Student: The target is YbhB and YbcL: MAEPVPAWLAEALPQAGPEHGRLTVARLGGPDLVGRSGFTLRSAAFSDGDALDPSFTAGEEDAVAPPLEWTAPPAGAMELVLVVEDPHAPGAEPFCHWLVWGLAAQKGQLLEGEVPPRVGKNAFGNSEWLLPDPPQGSDPHDYVFQLFALDLPLVQMPGATREELVAAMKDHVVGVALLTGTFARSDEDFEDWDEGDEG

The starting nanobody, numbered sequentially along its chain, is: QVQLVESGGGLVQPGGSLRLSCAASGSFDYILRAGWYRQAPGEQRESVASMYQDGVATYADSVKGRFTISRDNAKNTVALQMNSLKPEDTAVYYCHAKIRADGKTRDYWGQGTQVTVSS

Computed backbone of the complex, before any changes:
Amino acid sequence: MAEPVPAWLAEALPQAGPEHGRLTVARLGGPDLVGRSGFTLRSAAFSDGDALDPSFTAGEEDAVAPPLEWTAPPAGAMELVLVVEDPHAPGAEPFCHWLVWGLAAQKGQLLEGEVPPRVGKNAFGNSEWLLPDPPQGSDPHDYVFQLFALDLPLVQMPGATREELVAAMKDHVVGVALLTGTFARSDEDFEDWDEGDEG
Amino acid sequence: QVQLVESGGGLVQPGGSLRLSCAASGSFDYILRAGWYRQAPGEQRESVASMYQDGVATYADSVKGRFTISRDNAKNTVALQMNSLKPEDTAVYYCHAKIRADGKTRDYWGQGTQVTVSS
């Protein structure tokens, strides 16, 4: 049975459904944390709630992670952590697409395709941006970018799991910034059976 | 170089079962999605079953309820369990996968394995 989305989260994510209650922010956030001190997250490549360009998805050969930028976190922050999740995937746990930490607690950015300071395991166990590739014919999936400001530095080494980071973050979140991109497959088949096309 | 190799095809009686397996080998990061296609002589290749990154499976109407696709990420294999086989299922079956390697995401195809359903 899905937990109801907390009212503070429904306000911060106006298109949220019951599945969004599985997001990491639902566990670690709170009514006074989202947007605290003007802490915001945005992308030069898409607006909140808008579709991700195929260049950030399995829709393109050379796809990379999208660009992100954020304003200064609340006072007292020592480190930022980014968690990107698809709440629509089946199962009890959210489907983790990106797990990033070691980000300086200040205004900053990640450029398109930039390798972040520390990257942990995505849902496939790889330490990278896991390309959005939702089922053909599904409604668009949300990819919720959750930037957490922490009052302590994390000590986990690259390749740590989502659960390891979440456990270390508990009770240390002093601010949250959210950004949602969406994606749906527009192509079903490979109408062209070009084996080995590597162009 | 990434390769997909199918196995498990053969001759079977109507009503029988076969299990196809597809192993991905070579240097790659992960399989985003995989599936099975088939082609009978003189016909177009058609999708049979697909397995997406989040574990969702889809099937052609003609095989729904009889075929089951499964995936073992640890072994980088995709399998198709084919039950209640009919002569109409006779075809060459091809494994397909979309695979991420060296910063590129590409489609790969196996060479095919023959399935023949006849008395």
């Amino acid at each position: 049975m899905a937990e109801p989305v907390p009212a503070w989260l429904a306000e911060a994510l106006p298109q949220a459904g019951p599945e969004h209650g599985r997001l990491t922010v639902a566990r670690l956030g709170g009514p006074d944390l989202v947007g605290r001190s003007g802490f915001t997250l945005r992308s030069a490549a898409f607006s909140d709630g808008d579709a991700l360009d195929p260049s950030f998805t399995a829709g393109e050969e050379d796809a990379v992670a999208p660009p992100l930028e954020w304003t200064a976190p609340p006072a007292g922050a020592m480190e930022l952590v980014l968690v990107v999740e698809d709440p629509h995937a089946p199962g009890a746990e959210p489907f983790c697409h990106w797990l990033v930490w070691g980000l300086a607690a200040q205004k900053g950015q990640l450029l398109e395709g930039e390798v972040p300071p520390r990257v942990g395991k995505n849902a496939f166990g790889n330490s990278e941006w896991l390309l959005p590739d939702p089922p053909q014919g599904s409604d668009p999936h949300d990819y919720v970018f959750q930037l957490f400001a922490l009052d302590l530095p994390l000590v986990q080494m690259p390749g740590a799991t989502r659960e390891e980071l979440v456990a270390a973050m508990k009770d240390h979140v002093v601010g949250v910034a959210l950004l949602t991109g969406t994606f749906a497959r527009s192509d079903e088949d490979f109408e062209d059976w070009d084996e080995g096309d590597e162009g | 170089q990434v390769q997909l190799v199918e196995s498990g095809g053969g001759l079977v009686q109507p009503g029988g079962s076969l299990r196809l397996s597809c192993a991905a080998s070579g240097s790659f990061d992960y399989i985003l999605r995989a599936g099975w296609y088939r082609q009978a002589p003189g016909e177009q290749r058609e999708s049979v079953a697909s397995m997406y990154q989040d574990g969702v499976a889809t099937y052609a109407d003609s095989v729904k309820g009889r075929f089951t696709i499964s995936r073992d990420n640890a072994k980088n294999t995709v399998a198709l369990q084919m039950n209640s086989l009919k002569p109409e299922d006779t075809a060459v079956y091809y494994c397909h996968a979309k695979i991420r390697a060296d910063g590129k995401t590409r489609d790969y195809w196996g060479q095919g394995t023959q399935v023949t359903v006849s008395s």

Tutor: Every structure and binding outcome here is a computational prediction, not an assay result.

Student: The first trial changes the binder's D to S at position 29, L to I at position 32 and D to L at position 54. Does it stick better?

Tutor: No, predicted binding is far worse. Originally, binder D29 sits near the target's like-charged E128, L32 touches target A58, L131 and D133, and D54 lies against target P90, F95 and P135. The variant cannot be placed reliably, so the cause is unclear. The starting design remains the template, the best design so far, on which each trial builds.

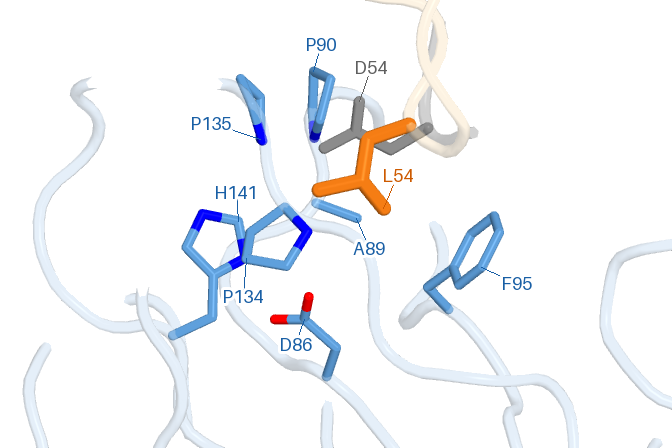
D to L at position 54 near target P90, F95 and P135, with the old side chain gray, the new one orange and target residues blue. Each close-up shows one of several predicted models, with close polar atoms joined by dashes; the discussion ignores those that don't recur across predictions.

Student: Suppose we swap in D to F at position 54, K to R at position 98 and D to H at position 107. Is that an upgrade?

Tutor: No, a predicted downgrade. Binder K98 and D107, in CDR3, only graze target A58 and F190 respectively, while position 54 gains a bulky ring where aspartate meets target F95. The new contacts are uncertain, and no single change can be blamed.

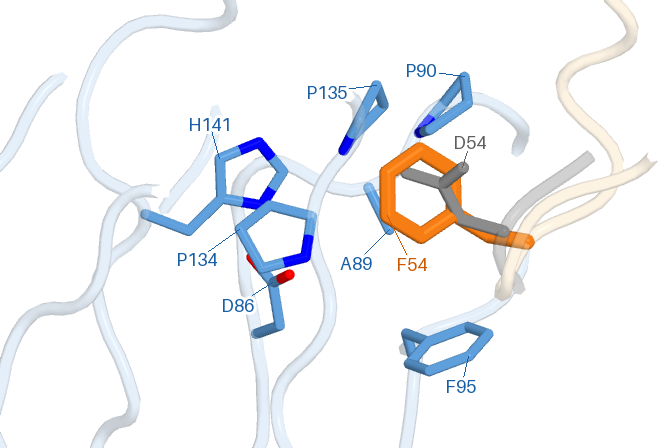
D to F at position 54, beside target P90, F95 and P135.

Student: With Y to I at position 30, R to M at position 100 and R to Y at position 106, does binding stay the same?

Tutor: No, it is predicted to fall sharply. Binder Y30 rests against target F124, N126, E128 and L130, R100 hydrogen-bonds to the target's A63 backbone, and R106 pairs with target E61. The variant has no dependable placement, but losing that ring and both positive charges plausibly hurts on this acidic surface.

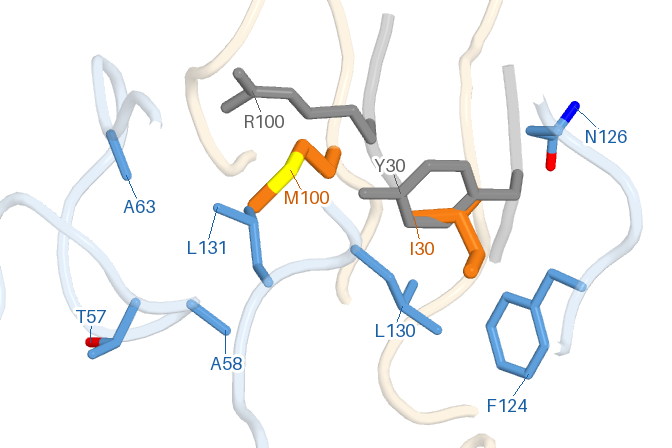
Y to I at position 30 and R to M at position 100, overlaid on the template's pose near target A63, F124 and L130.

Student: Does the variant with Y to H at position 30, Q to N at position 53 and R to H at position 100 bind more tightly?

Tutor: No, far less tightly in the prediction. Binder Q53 hydrogen-bonds to the target backbone at L131 and D133. All the replacements are shorter and may fall short of their partners, though the new geometry is unresolved.

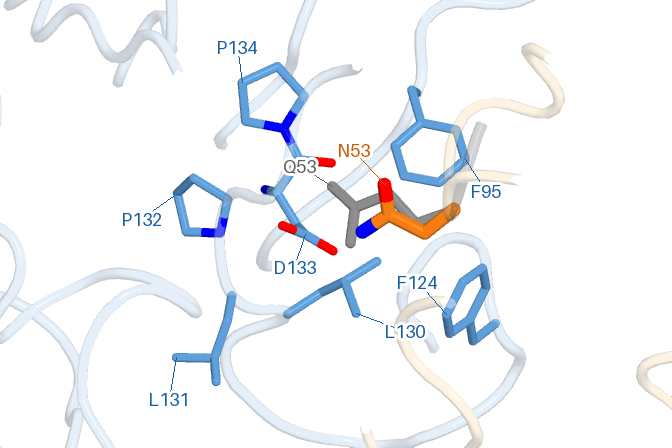
Q to N at position 53, overlaid on the template's pose near target F95, L131 and D133.

Student: How does L to F at position 32 affect recognition?

Tutor: Predicted recognition suffers. The binder's leucine, in CDR1, fits against target A58, L131 and D133. A rigid ring may suit that space poorly, but there is no trustworthy structure to confirm it.

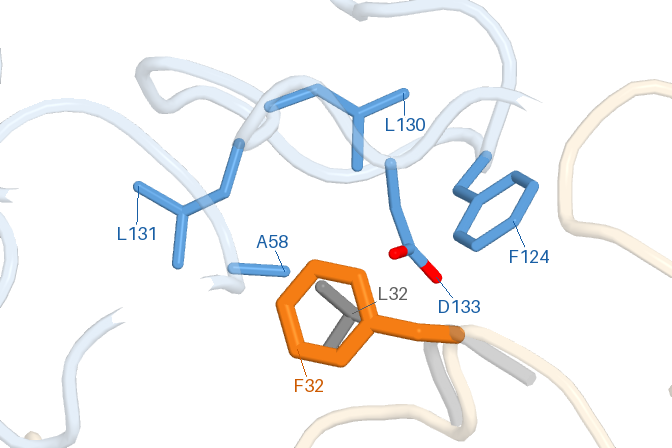
L to F at position 32, beside target A58, L131 and D133.

Student: Do D to G at position 29, L to G at position 32 and D to A at position 54 improve binding?

Tutor: No, computed binding is worse. Glycine removes the side chain that meets target A58 and L131, and may loosen CDR1. That is only an inference, since the variant's placement is uncertain and the changes come together.

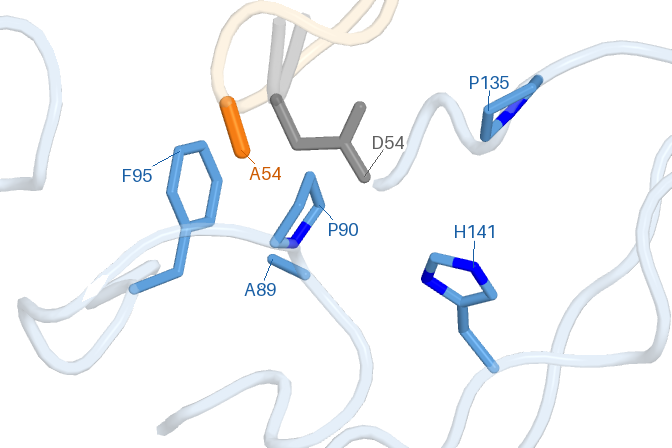
D to A at position 54, near target P90, F95 and P135.

Student: Is D to L at position 54 an upgrade by itself?

Tutor: No, a predicted downgrade. Leucine looks a natural partner for the target's nonpolar P90, F95 and P135, yet on this template it yields no convincing complex. The contacts do not explain why.

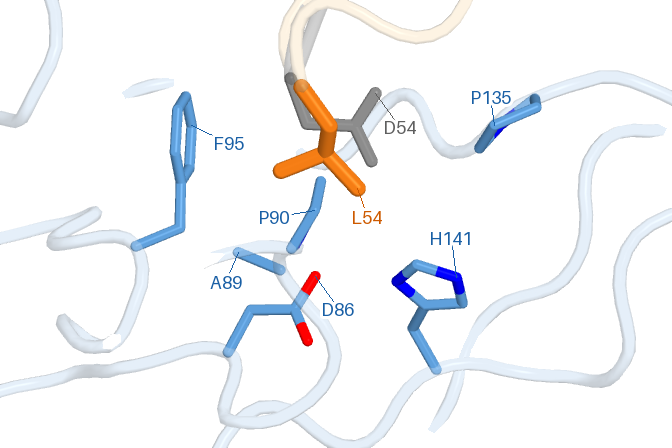
D to L at position 54, with target D86, P90 and F95.

Student: Is binding unchanged by L to P at position 32, G to S at position 103 and R to Y at position 106?

Tutor: No, it is expected to drop steeply. Binder G103 just brushes target E61, D62 and A63. Proline may distort CDR1, and tyrosine cannot keep the salt bridge to target E61, but the modelled complex is too uncertain to separate these effects.

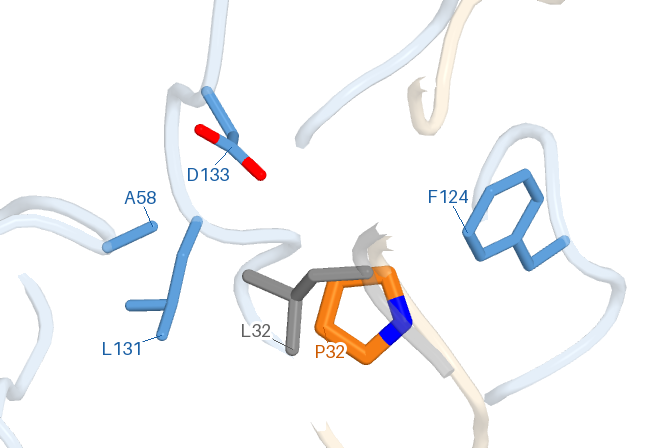
L to P at position 32, near target A58, L131 and D133.

Student: Do D to L at position 54, R to K at position 100 and T to A at position 105 give tighter binding?

Tutor: No, predicted binding is looser, with no clear arrangement. Binder T105 touches target E61 and L131, and alanine offers less surface, while lysine may miss the target's A63 backbone. The leucine already hurts alone, so the others need not be responsible.

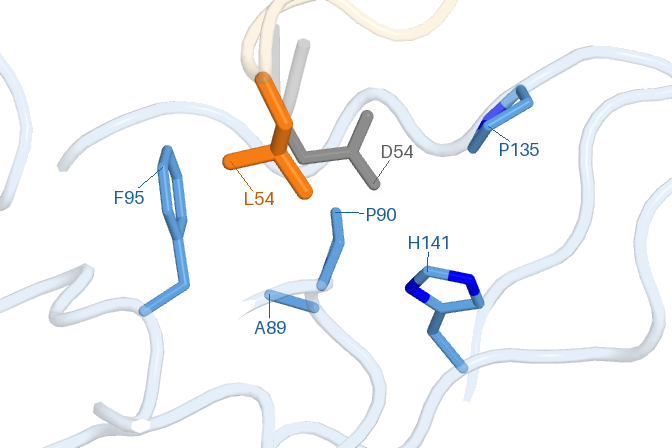
D to L at position 54, among target A89, P90 and F95.

Student: What does Y to S at position 52 do to recognition?

Tutor: Predicted recognition improves greatly. Binder Y52, in CDR2, touches target P135 and Q136 and hydrogen-bonds to the latter's backbone. Serine keeps only the P135 contact, and binder D54 now sits near the target's like-charged D86. Those contacts hardly explain a gain, though removing bulk may let the loop settle better. This becomes the template.

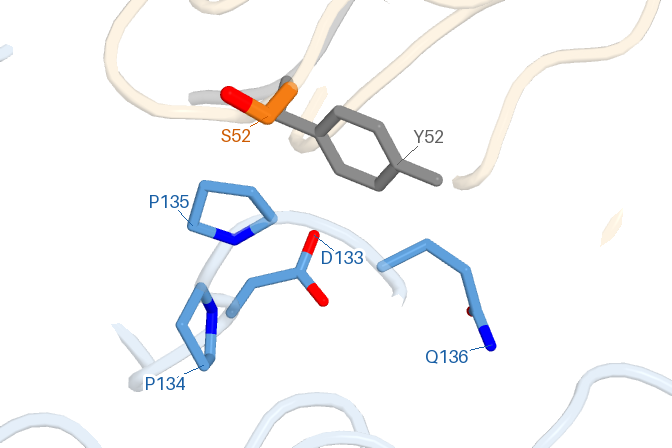
Y to S at position 52, beside target P135 and Q136.

Student: Does it stick better with L to I at position 32, D to L at position 54 and T to V at position 105?

Tutor: No, predicted binding stays roughly where it is. Binder L54 avoids the repulsion from target D86 but loses touch with P90, and binder I32 gives up target L131. Binder V105 keeps the backbone hydrogen bond to target E61. Gains and losses may cancel, and the template stays.

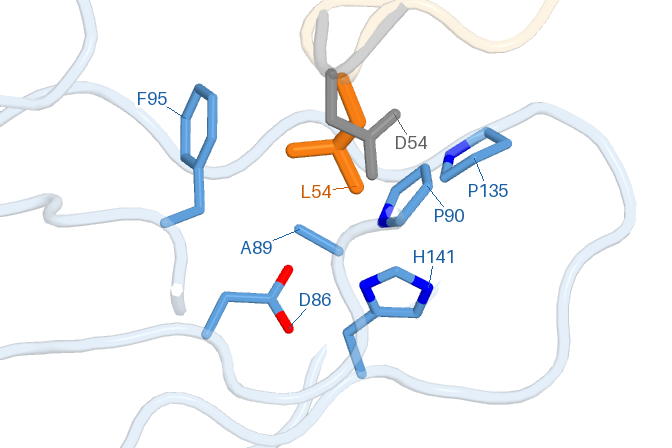
D to L at position 54, near target D86, A89 and F95.

Student: Would S to H at position 50, Q to L at position 53 and T to V at position 105 be an upgrade?

Tutor: Yes, a predicted upgrade. Binder H50 reaches target D189 and F190, where serine has no lasting contact. Binder L53 gives up glutamine's hydrogen bonds but stays against target F95, F124 and L130, an oily patch suited to leucine. Binder V105 retains the backbone bond to target E61, and binder R33 gains a salt bridge to target D187. The credit cannot be divided, and all three changes enter the template.

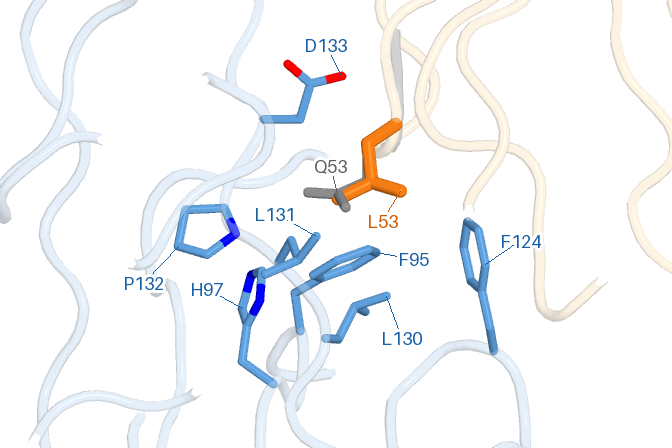
Q to L at position 53, among target F95, F124 and L130.

Student: If this template takes D to S at position 29, L to I at position 32 and D to L at position 54, does binding remain the same?

Tutor: No, it is predicted to increase, and all three carry forward. Binder S29 replaces repulsion from target E128 with a hydrogen bond, and binder R100 now pairs with that glutamate. Binder L54 meets target A89, P90 and F95 without bringing a charge near D86, while binder I32 keeps target A58 and D133. These same changes do badly in the first trial, so their value depends on the surrounding binder sequence.

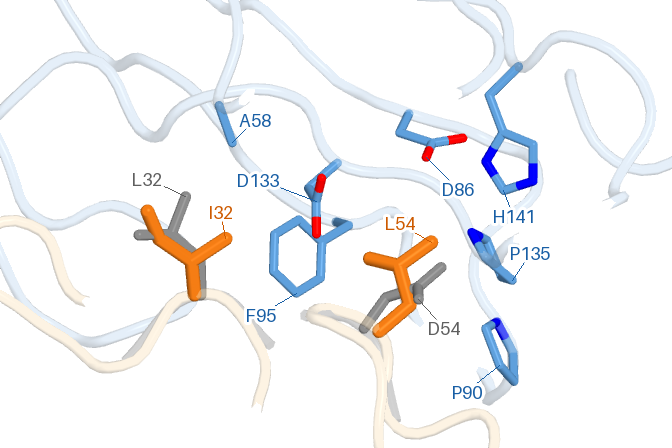
D to L at position 54 and L to I at position 32, with target A58, D86, F95 and D133.

Student: Does Y to R at position 30 bind more tightly than the template?

Tutor: No, far less tightly by prediction. The binder's tyrosine lies against target F124, E128 and L130 and hydrogen-bonds to the L131 backbone. Arginine leaves no credible placement, suggesting that a positive charge cannot substitute for the ring's fit.

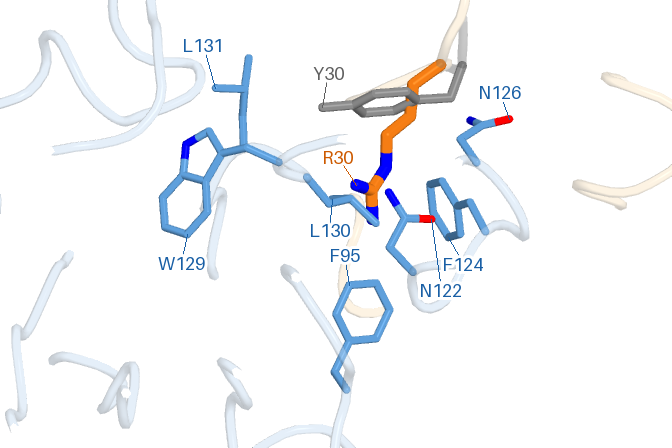
Y to R at position 30, overlaid on the template's pose near target F124, L130 and L131.

Student: How does recognition respond to R to A at position 33, L to H at position 53 and K to R at position 104?

Tutor: It suffers badly in the prediction. Binder R33 forms salt bridges with target D133, D187 and D189, which alanine cannot do. Histidine brings polarity to the oily patch, while arginine keeps the charge that binder K104 offers target D62. The lost bridges are a likely factor, but the new arrangement is unresolved.

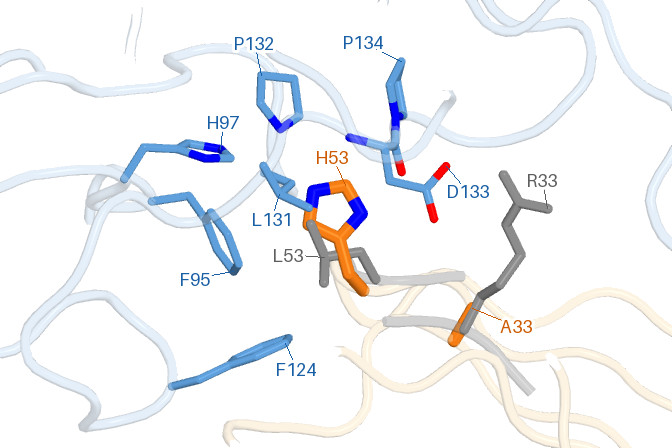
L to H at position 53 and R to A at position 33, near target F95, F124 and D133.

Student: Do R to P at position 33, Y to L at position 59 and R to S at position 100 help it stick?

Tutor: No, modelled binding is far worse, and the binder shifts. Its P33 loses the salt bridges, and L59 loses a faint contact with target F190. Binder S100 hydrogen-bonds to target E128, but lacks arginine's charge pairing and its bonds to the target backbone at A63 and W129. Losing either arginine could contribute.

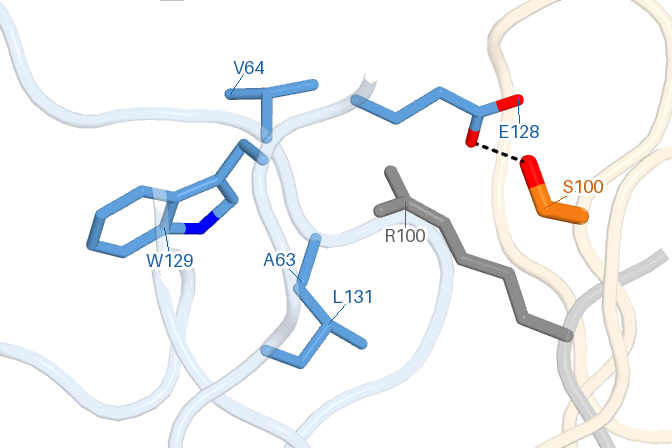
R to S at position 100, near target A63, E128 and W129.

Student: Is L to E at position 54 an upgrade?

Tutor: No, more of a wash in the prediction, so leucine stays. Glutamate still touches target A89 and F95, and a new hydrogen bond to target H141 may offset its repulsion from target D86.

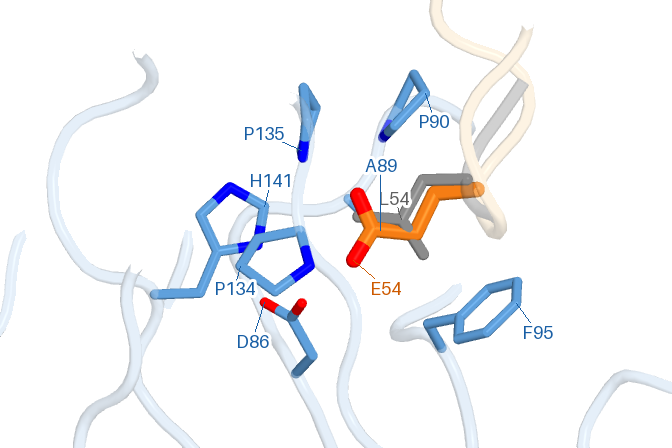
L to E at position 54, beside target D86, F95 and H141.

Student: With S to E at position 29, Y to L at position 59 and R to K at position 100, does binding remain the same?

Tutor: Yes, predicted binding is about the same. Binder E29 keeps its backbone hydrogen bond to target N126, and L59 gives up little. Binder K100 loses the bonds to the target backbone but preserves the salt bridge with target E128, perhaps the more important contact. The template stays.

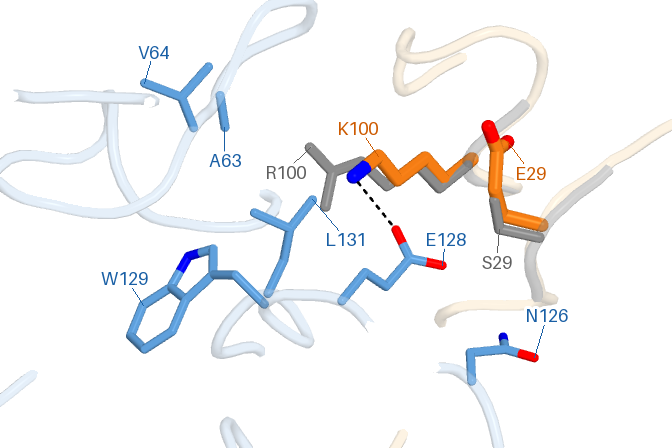
R to K at position 100 and S to E at position 29, near target N126, E128 and W129.

Student: Which design is best overall?

Tutor: The current template, predicted to bind far better than the start, carries S29, I32, H50, S52, L53, L54 and V105: QVQLVESGGGLVQPGGSLRLSCAASGSFSYIIRAGWYRQAPGEQRESVAHMSLLGVATYADSVKGRFTISRDNAKNTVALQMNSLKPEDTAVYYCHAKIRADGKVRDYWGQGTQVTVSS

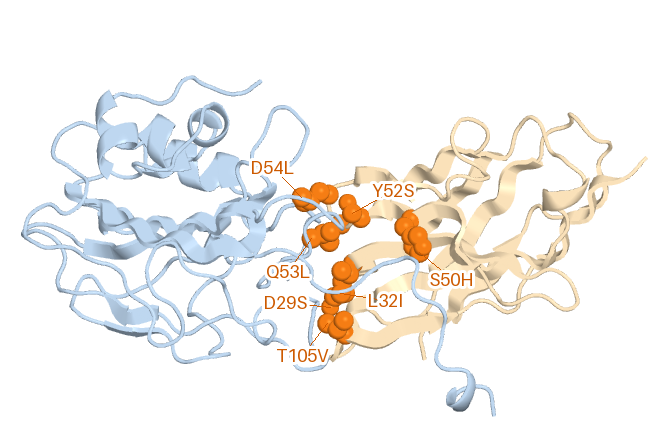
The final complex, with the target pale blue, the binder pale orange and side chains that differ from the start as orange spheres.

Student: What does this target want from a binder?

Tutor: The predictions favor positive side chains facing its acidic loops: binder R33 at target D133, D187 and D189, arginine or perhaps lysine at position 100 by target E128, and binder K104 and R106 at target D62 and E61. They also favor tyrosine at position 30 and leucine at position 53 against target F124 and L130. Binder H50 meets target F190, while framework Y37, R45 and W109 surround target W193.

The clearest single gain is a small serine at binder position 52. Position 54 accepts leucine or glutamate in the final setting, although leucine hurts at the start. The predictions disfavor replacing binder Y30, combinations that remove R33, and phenylalanine at position 32, with glycine and proline there also suspect.